Student: The target is bacterial thioredoxin TrxA: MVDYWAEWCGPCKMIAPVLDEVARDYQGKLKVCKLNIDENQDTPPKYGVRGIPTLMLFKDGNVEATKVGALSKSQLAAFLDANI
The starting nanobody, numbered sequentially, is: DVQLVESGGGSVQAGGSLRLSCAASGKIDSSTGYGWFRQAPGKEREGVAAGVWSYGSAYYADSVKGRFTVSLDNAENTVYLQMNSLKPEDTALYYCAAVLDTGGILFYPEEYDYWGQGTQVTVSS

Structure prediction before any mutation:
Amino acid sequence: MVDYWAEWCGPCKMIAPVLDEVARDYQGKLKVCKLNIDENQDTPPKYGVRGIPTLMLFKDGNVEATKVGALSKSQLAAFLDANI
Amino acid sequence: DVQLVESGGGSVQAGGSLRLSCAASGKIDSSTGYGWFRQAPGKEREGVAAGVWSYGSAYYADSVKGRFTVSLDNAENTVYLQMNSLKPEDTALYYCAAVLDTGGILFYPEEYDYWGQGTQVTVSS
Repeated sequence: MVDYWAEWCGPCKMIAPVLDEVARDYQGKLKVCKLNIDENQDTPPKYGVRGIPTLMLFKDGNVEATKVGALSKSQLAAFLDANI
Repeated sequence: DVQLVESGGGSVQAGGSLRLSCAASGKIDSSTGYGWFRQAPGKEREGVAAGVWSYGSAYYADSVKGRFTVSLDNAENTVYLQMNSLKPEDTALYYCAAVLDTGGILFYPEEYDYWGQGTQVTVSS
């Protein structure tokens, strides 16, 4: 799963601890990666990133699901469980 | 529903300043996203700045970064766009837009549901 974020993004900072918890809880099932959109300007448009934070789930190199906006831990867990 | 009214547009010499206002009415809360957009003749509408009503930080397009600043007046349900060091290239019709129940900052006009009528900004050399 890729987290598209930026330093200036308040909602992105609010979900960061939630992502850390999920990365631990889903160890062995899910790899959580982060992409700073200011440092990687080509990739977000390529995958149709329309805002931040964006969580993009990849399975076998393909986009499986996308969620825009900050989520609670329970909402993120529901999103992952529906798609992995 | 949300209604948006822009004001503060006008004509100014290059290097000048203007402050646009976007007064919102209706159901605005801490989950409401806002955006400033502009459209020059013969061009597509482009993002200028965006944020969420509850957060002080905002996205700025590279072409305006360091020159334009967004601020919020929660008591008046108004977002401002302070435009400094204006250039002729900033000449456009400026729009305010809103979207309800967002948890994020949205870059593109397609993401916004409510729009103002626009206010013209003209920068002469």

Tutor: All structures and binding effects here are a model's predictions, plausible but unmeasured.

Student: The first trial mutates the binder from S to G at position 57 and G to L at 103. S57, in CDR2, hydrogen-bonds to target W8's backbone; G103, in CDR3, bonds backbone to backbone with target A70. Is this variant predicted to bind less well?

Tutor: No, it is predicted to bind better and becomes the current lead. G57 loses its bond, but L103 keeps its own and adds packing on target M14 and A70, which may outweigh that loss.

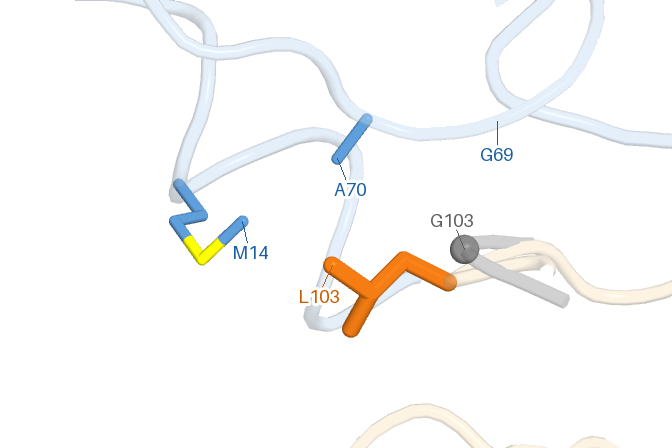
G to L at 103 beside target M14 and A70, with old side chains gray, new ones orange and target residues blue. Each close-up shows one of several predicted models, with close polar atoms joined by dashes; the description keeps to bonds found in a majority of the models.

Student: Next come T to Y at 102, L to K at 103, I to V at 105 and F to N at 107. T102 grazes the target, L103 contacts its M14 and A70, I105 its W8, C9 and I52, and F107 its I37 and R50 through I52. Do these weaken the interaction?

Tutor: Yes, the predicted loss is large, with no reliable pose. Putting polar groups at two hydrophobic contacts may be responsible.

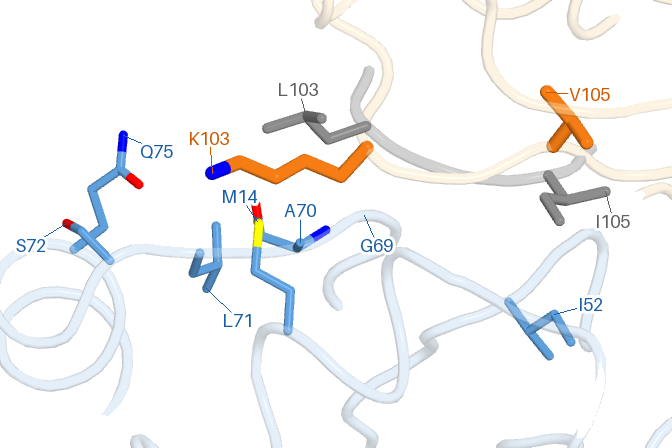
L to K at 103 and I to V at 105, overlaid on the earlier pose near target M14, I52 and A70.

Student: What's the likely effect of Y to F at 59, which rests on target W8, with F to R at 107, against target R50?

Tutor: Likely a large loss in predicted binding. The model cannot place this variant confidently; R107 might repel the target's positive R50.

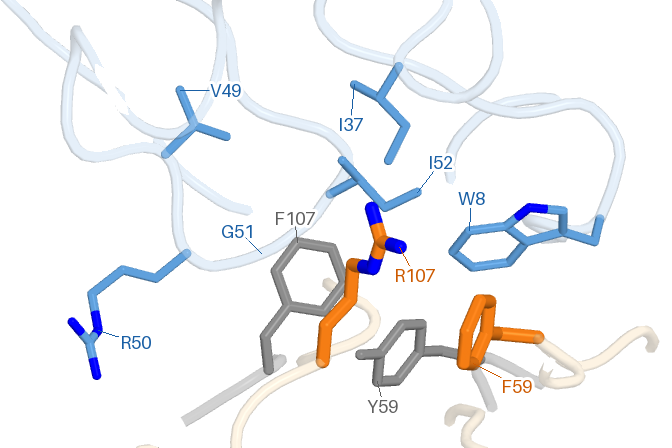
Y to F at 59 and F to R at 107, near target W8 and R50.

Student: Binder V52 touches target P11, and Y108 lies against target R50. Do V to F at 52 and Y to E at 108 make the binder less effective?

Tutor: Yes, less effective in the prediction. Glutamate could in principle pair with arginine, but no dependable pose emerges to explain the result.

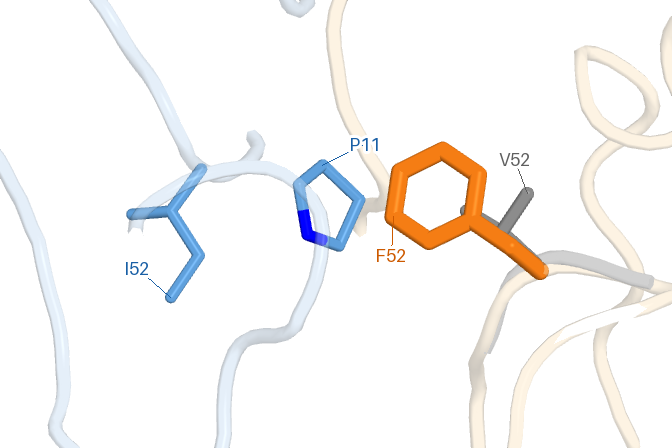
V to F at 52, overlaid on the earlier pose near target P11 and I52.

Student: Take Y to V at 55, I to V at 105 and Y to E at 108. Y55 covers target G10, P11 and M14; the others contact target W8, C9, I52 and R50. Is weaker binding predicted?

Tutor: Yes, much weaker binding is predicted, and the pose is uncertain. Shrinking three contacting side chains together may remove too much packing.

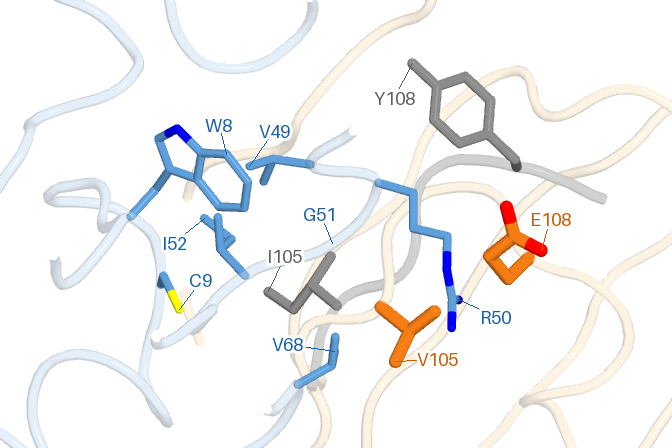
I to V at 105 and Y to E at 108, near target W8, C9 and R50.

Student: Do G to N at 57, which skims target W8, and Y to K at 108, against target R50, do anything to binding?

Tutor: Yes, they are predicted to weaken it greatly. Without a trustworthy pose, I can only suggest repulsion between lysine and the target's arginine.

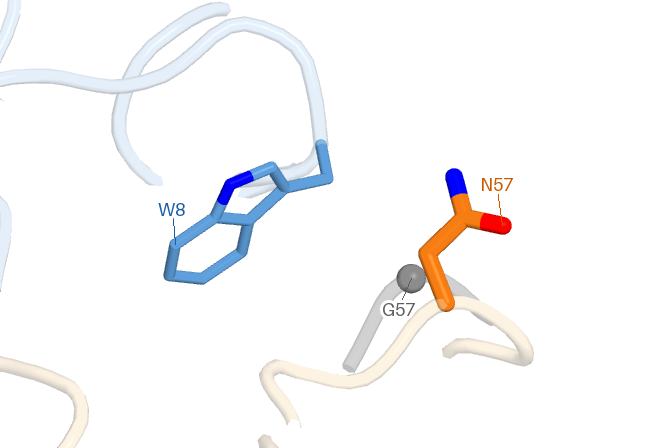
G to N at 57, overlaid on the earlier pose beside target W8.

Student: Now I to V at 105, L to Y at 106 and Y to E at 108. L106 brushes target R50, G51 and V68, while I105 and Y108 sit as before. Would this be expected to bind less well than the current lead?

Tutor: Yes, less well by prediction. No convincing pose appears, so the cause is unclear.

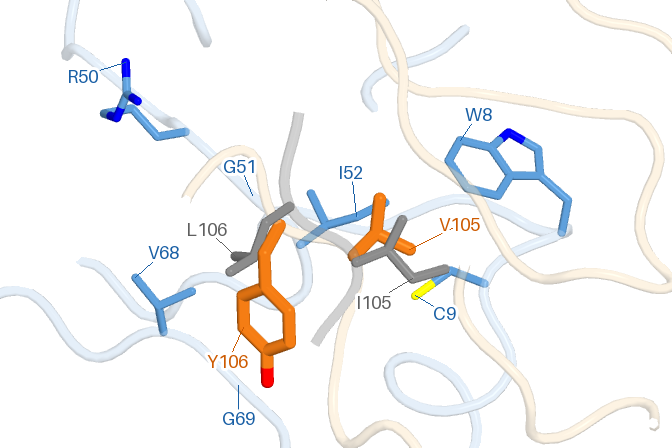
I to V at 105 and L to Y at 106, near target W8, G51 and V68.

Student: A58 hardly reaches target W8, and L103 contacts target M14 and A70. Do A to Y at 58 and L to M at 103 weaken the interaction?

Tutor: No, the modelled interaction is essentially unaffected, so the current lead stays. Y58 remains peripheral, and methionine, similarly hydrophobic, reproduces leucine's contacts.

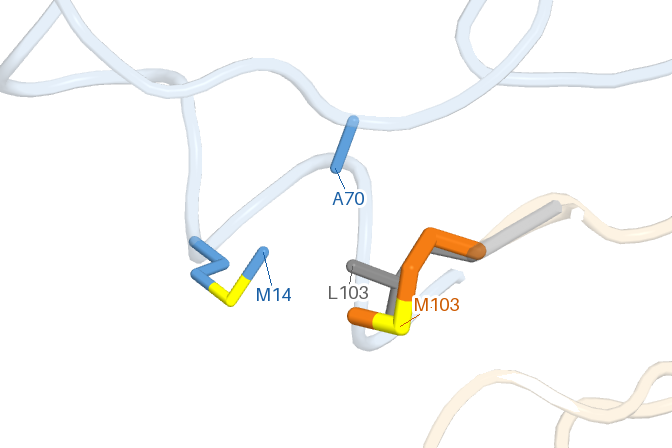
L to M at 103 beside target M14 and A70.

Student: What's the likely effect of V to F at 52, Y to V at 55 and L to Y at 106? V52 and Y55 meet the target around P11, and L106 only skirts its V68, R50 and G51.

Tutor: Likely a gain in predicted binding, and all three carry forward. The pose shifts: F52 covers target W8, C9 and P11, and V55 meets W8. Y106 lies on target G51, I52, P53 and V68, hydrogen-bonding to the backbone of P53 and G69. Binder Y59 now reaches target P44 and bonds to V49's backbone. Each mutation appeared earlier in a losing combination, so they may depend on one another.

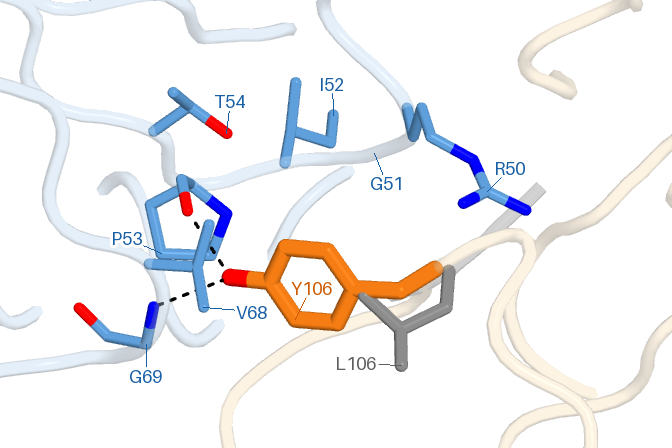
L to Y at 106 among target G51, P53, V68 and G69.

Student: S54 has no steady target contact, and Y108 still leans on target R50. Do S to G at 54 and Y to E at 108 make the binder less effective?

Tutor: No, it is predicted to be more effective, and both are kept. G54 stays out of contact, while E108 forms a salt bridge with R50. That plausibly helps, though E108's earlier losses suggest its surroundings matter.

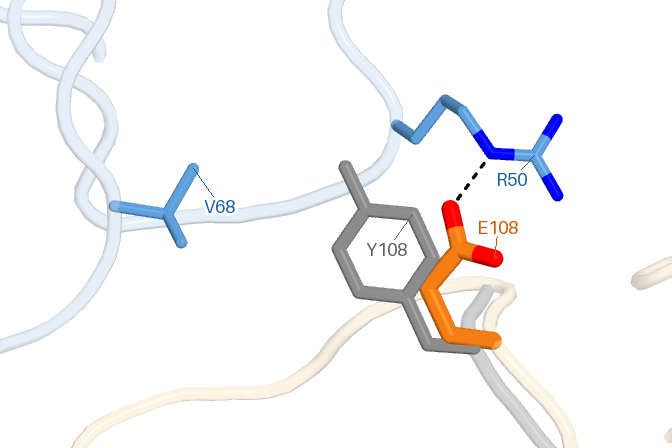
Y to E at 108 near target R50 and V68.

Student: Consider F to L at 52, G to T at 57 and F to D at 107. F52 covers target W8, C9 and P11, G57 grazes W8, and F107 packs against target R50 with backbone bonding. Would weaker binding be expected?

Tutor: Yes, far weaker binding is predicted, with no credible pose. Losing two hydrophobic rings may cost more than an acid near R50 can repay.

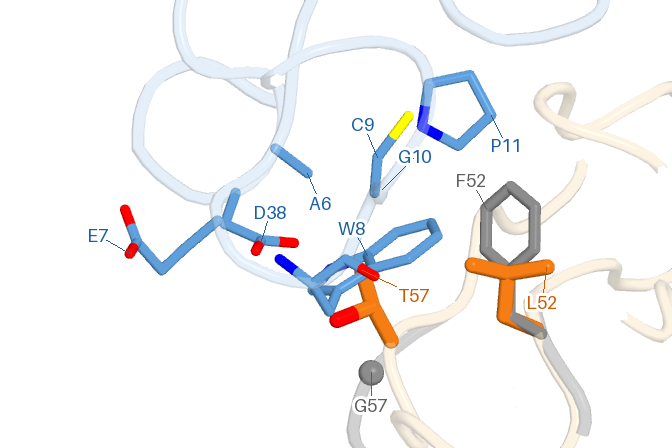
F to L at 52 and G to T at 57, overlaid on the earlier pose near target W8, C9 and P11.

Student: Y59 now contacts target W8, P44 and V49 through G51, and L103 holds target A70. Do Y to R at 59 and L to I at 103 do anything to binding?

Tutor: Yes, they sharply weaken predicted binding, leaving the pose unresolved. Arginine may sit poorly near target R50, or isoleucine's branching may disturb the backbone bond to A70.

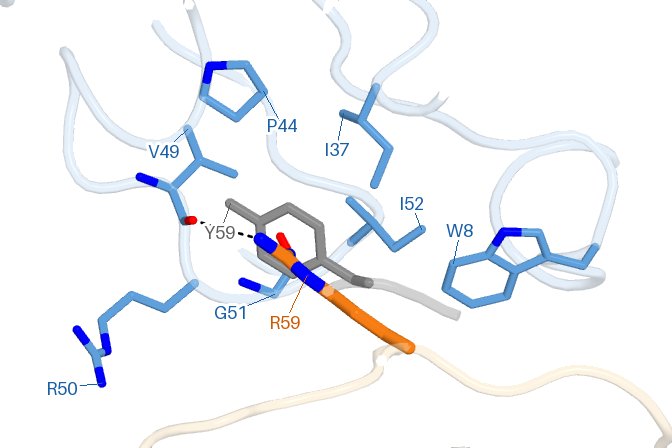
Y to R at 59 near target P44, V49 and R50.

Student: Next are A to V at 50, V to E at 99, I to V at 105 and F to L at 107. Binder A50 grazes target W8, V99 lacks steady contact, I105 touches target W8 and I52, and F107 holds target R50. Is this predicted to bind less well?

Tutor: No, it is expected to bind better and becomes the current lead. V105 gives up packing on I52 but keeps their backbone bond, L107 preserves the R50 contacts, and V50 and E99 remain peripheral. The contacts don't explain the gain.

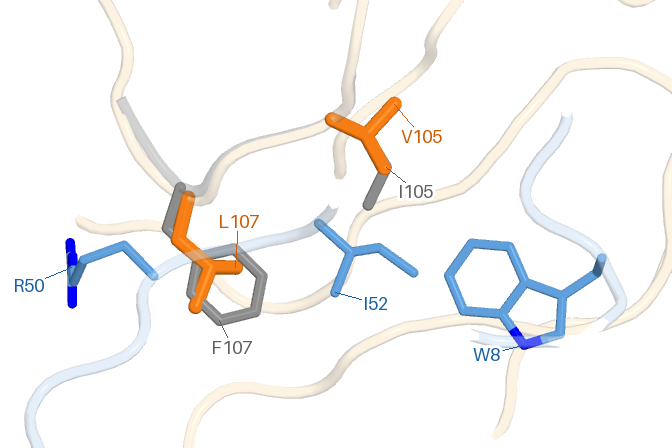
I to V at 105 and F to L at 107, beside target W8, R50 and I52.

Student: Do G to H at 56, at the edge of target W8, and L to I at 107, on target R50, weaken the interaction?

Tutor: Yes, the computed interaction weakens. Contacts look unchanged; perhaps losing glycine's flexibility or branching nearer the backbone strains a loop.

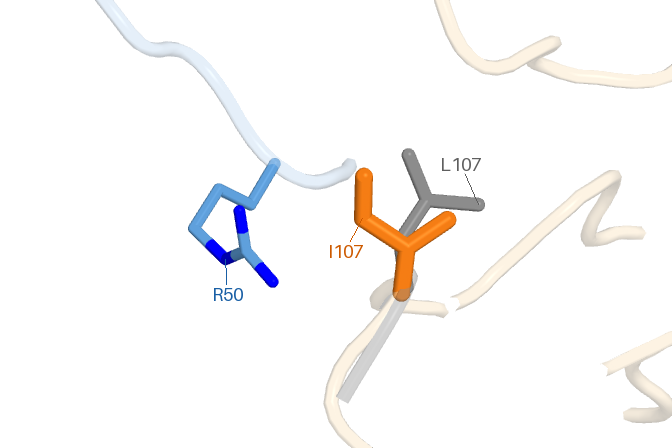
L to I at 107 beside target R50.

Student: What's the likely effect of Y to W at 34, in CDR1, and L to K at 100, in CDR3? Neither steadily touches the target.

Tutor: Likely a gain in modelled binding, and both carry forward. The new residues make no steady contact either, so any benefit is presumably indirect, perhaps through loop shape.

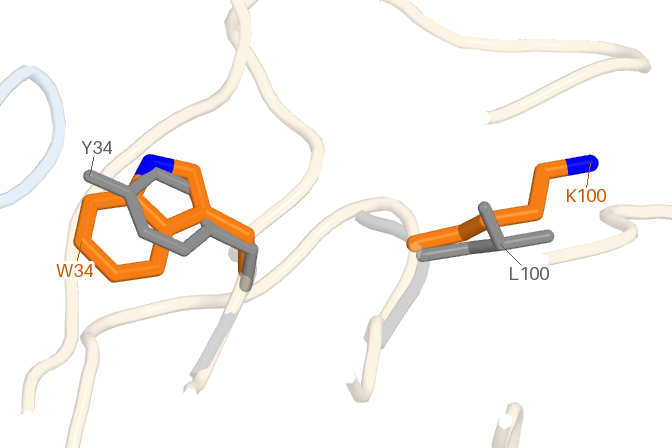
Y to W at 34 and L to K at 100, with no target residue close enough to draw.

Student: V55 rests on target W8 and L107 on target R50. Do V to W at 55 and L to Y at 107 make the binder less effective?

Tutor: Yes, much less effective in the model. Both keep the same partners, so the contacts offer no explanation, though added bulk is a suspect.

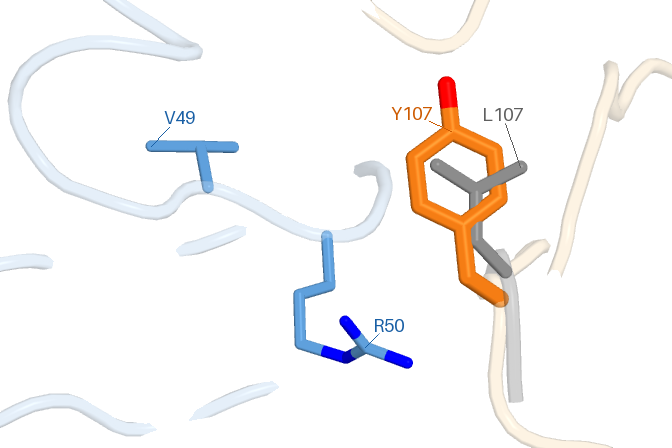
L to Y at 107 near target V49 and R50.

Student: Now V to W at 55, on target W8, comes with A to R at 58, which barely reaches target W8 and D38. Is weaker binding predicted here?

Tutor: Yes, far weaker binding is expected. The partners are unchanged, and R58 gains no salt bridge with D38. W55 is common to two large losses, suggesting it fits this pose poorly, though it never appears alone.

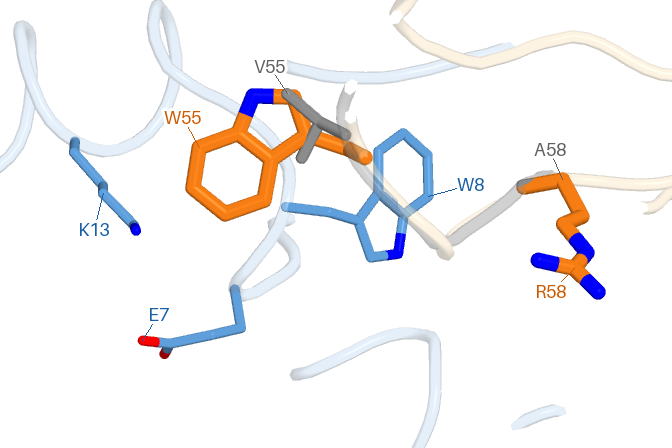
V to W at 55 and A to R at 58, near target E7, W8 and K13.

Student: Which design is best overall?

Tutor: The one that added W34 and K100, with a confidently modelled interface and far better predicted binding than the start: DVQLVESGGGSVQAGGSLRLSCAASGKIDSSTGWGWFRQAPGKEREGVAVGFWGVGGAYYADSVKGRFTVSLDNAENTVYLQMNSLKPEDTALYYCAAEKDTLGVYLEPEEYDYWGQGTQVTVSS

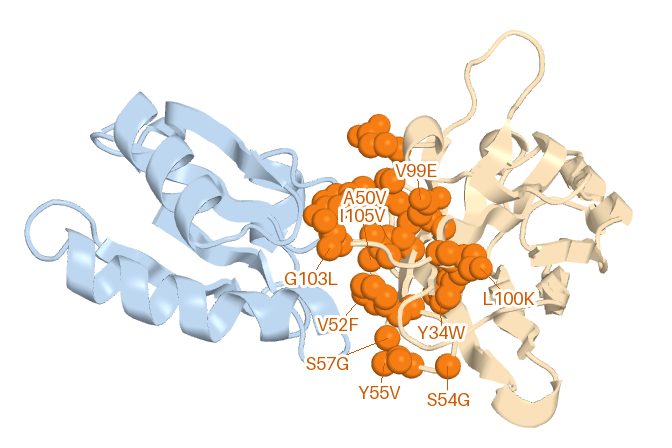
The final complex, target pale blue and binder pale orange, with side chains changed from the start as orange spheres.

Student: What does this target want from a binder?

Tutor: The predictions favor a CDR3 whose positions 103, 105 and 107 pair backbone to backbone with target A70, I52 and R50. Their side chains are hydrophobic: leucine or perhaps methionine at 103, valine at 105 and leucine at 107. Tyrosine at 106 supplies packing and hydrogen bonds around target P53, and glutamate at 108 complements R50.

In CDR2, they favor phenylalanine at 52 and valine at 55 against target W8, with tyrosine at 59 reaching target V49. Framework D62 and K65 add contacts with target P45 and Q41.

They disfavor designs with positive charge near target R50, polar or charged residues at 107, or tryptophan at 55. These preferences come from combined mutations, and several seem to hold only with the right neighbours.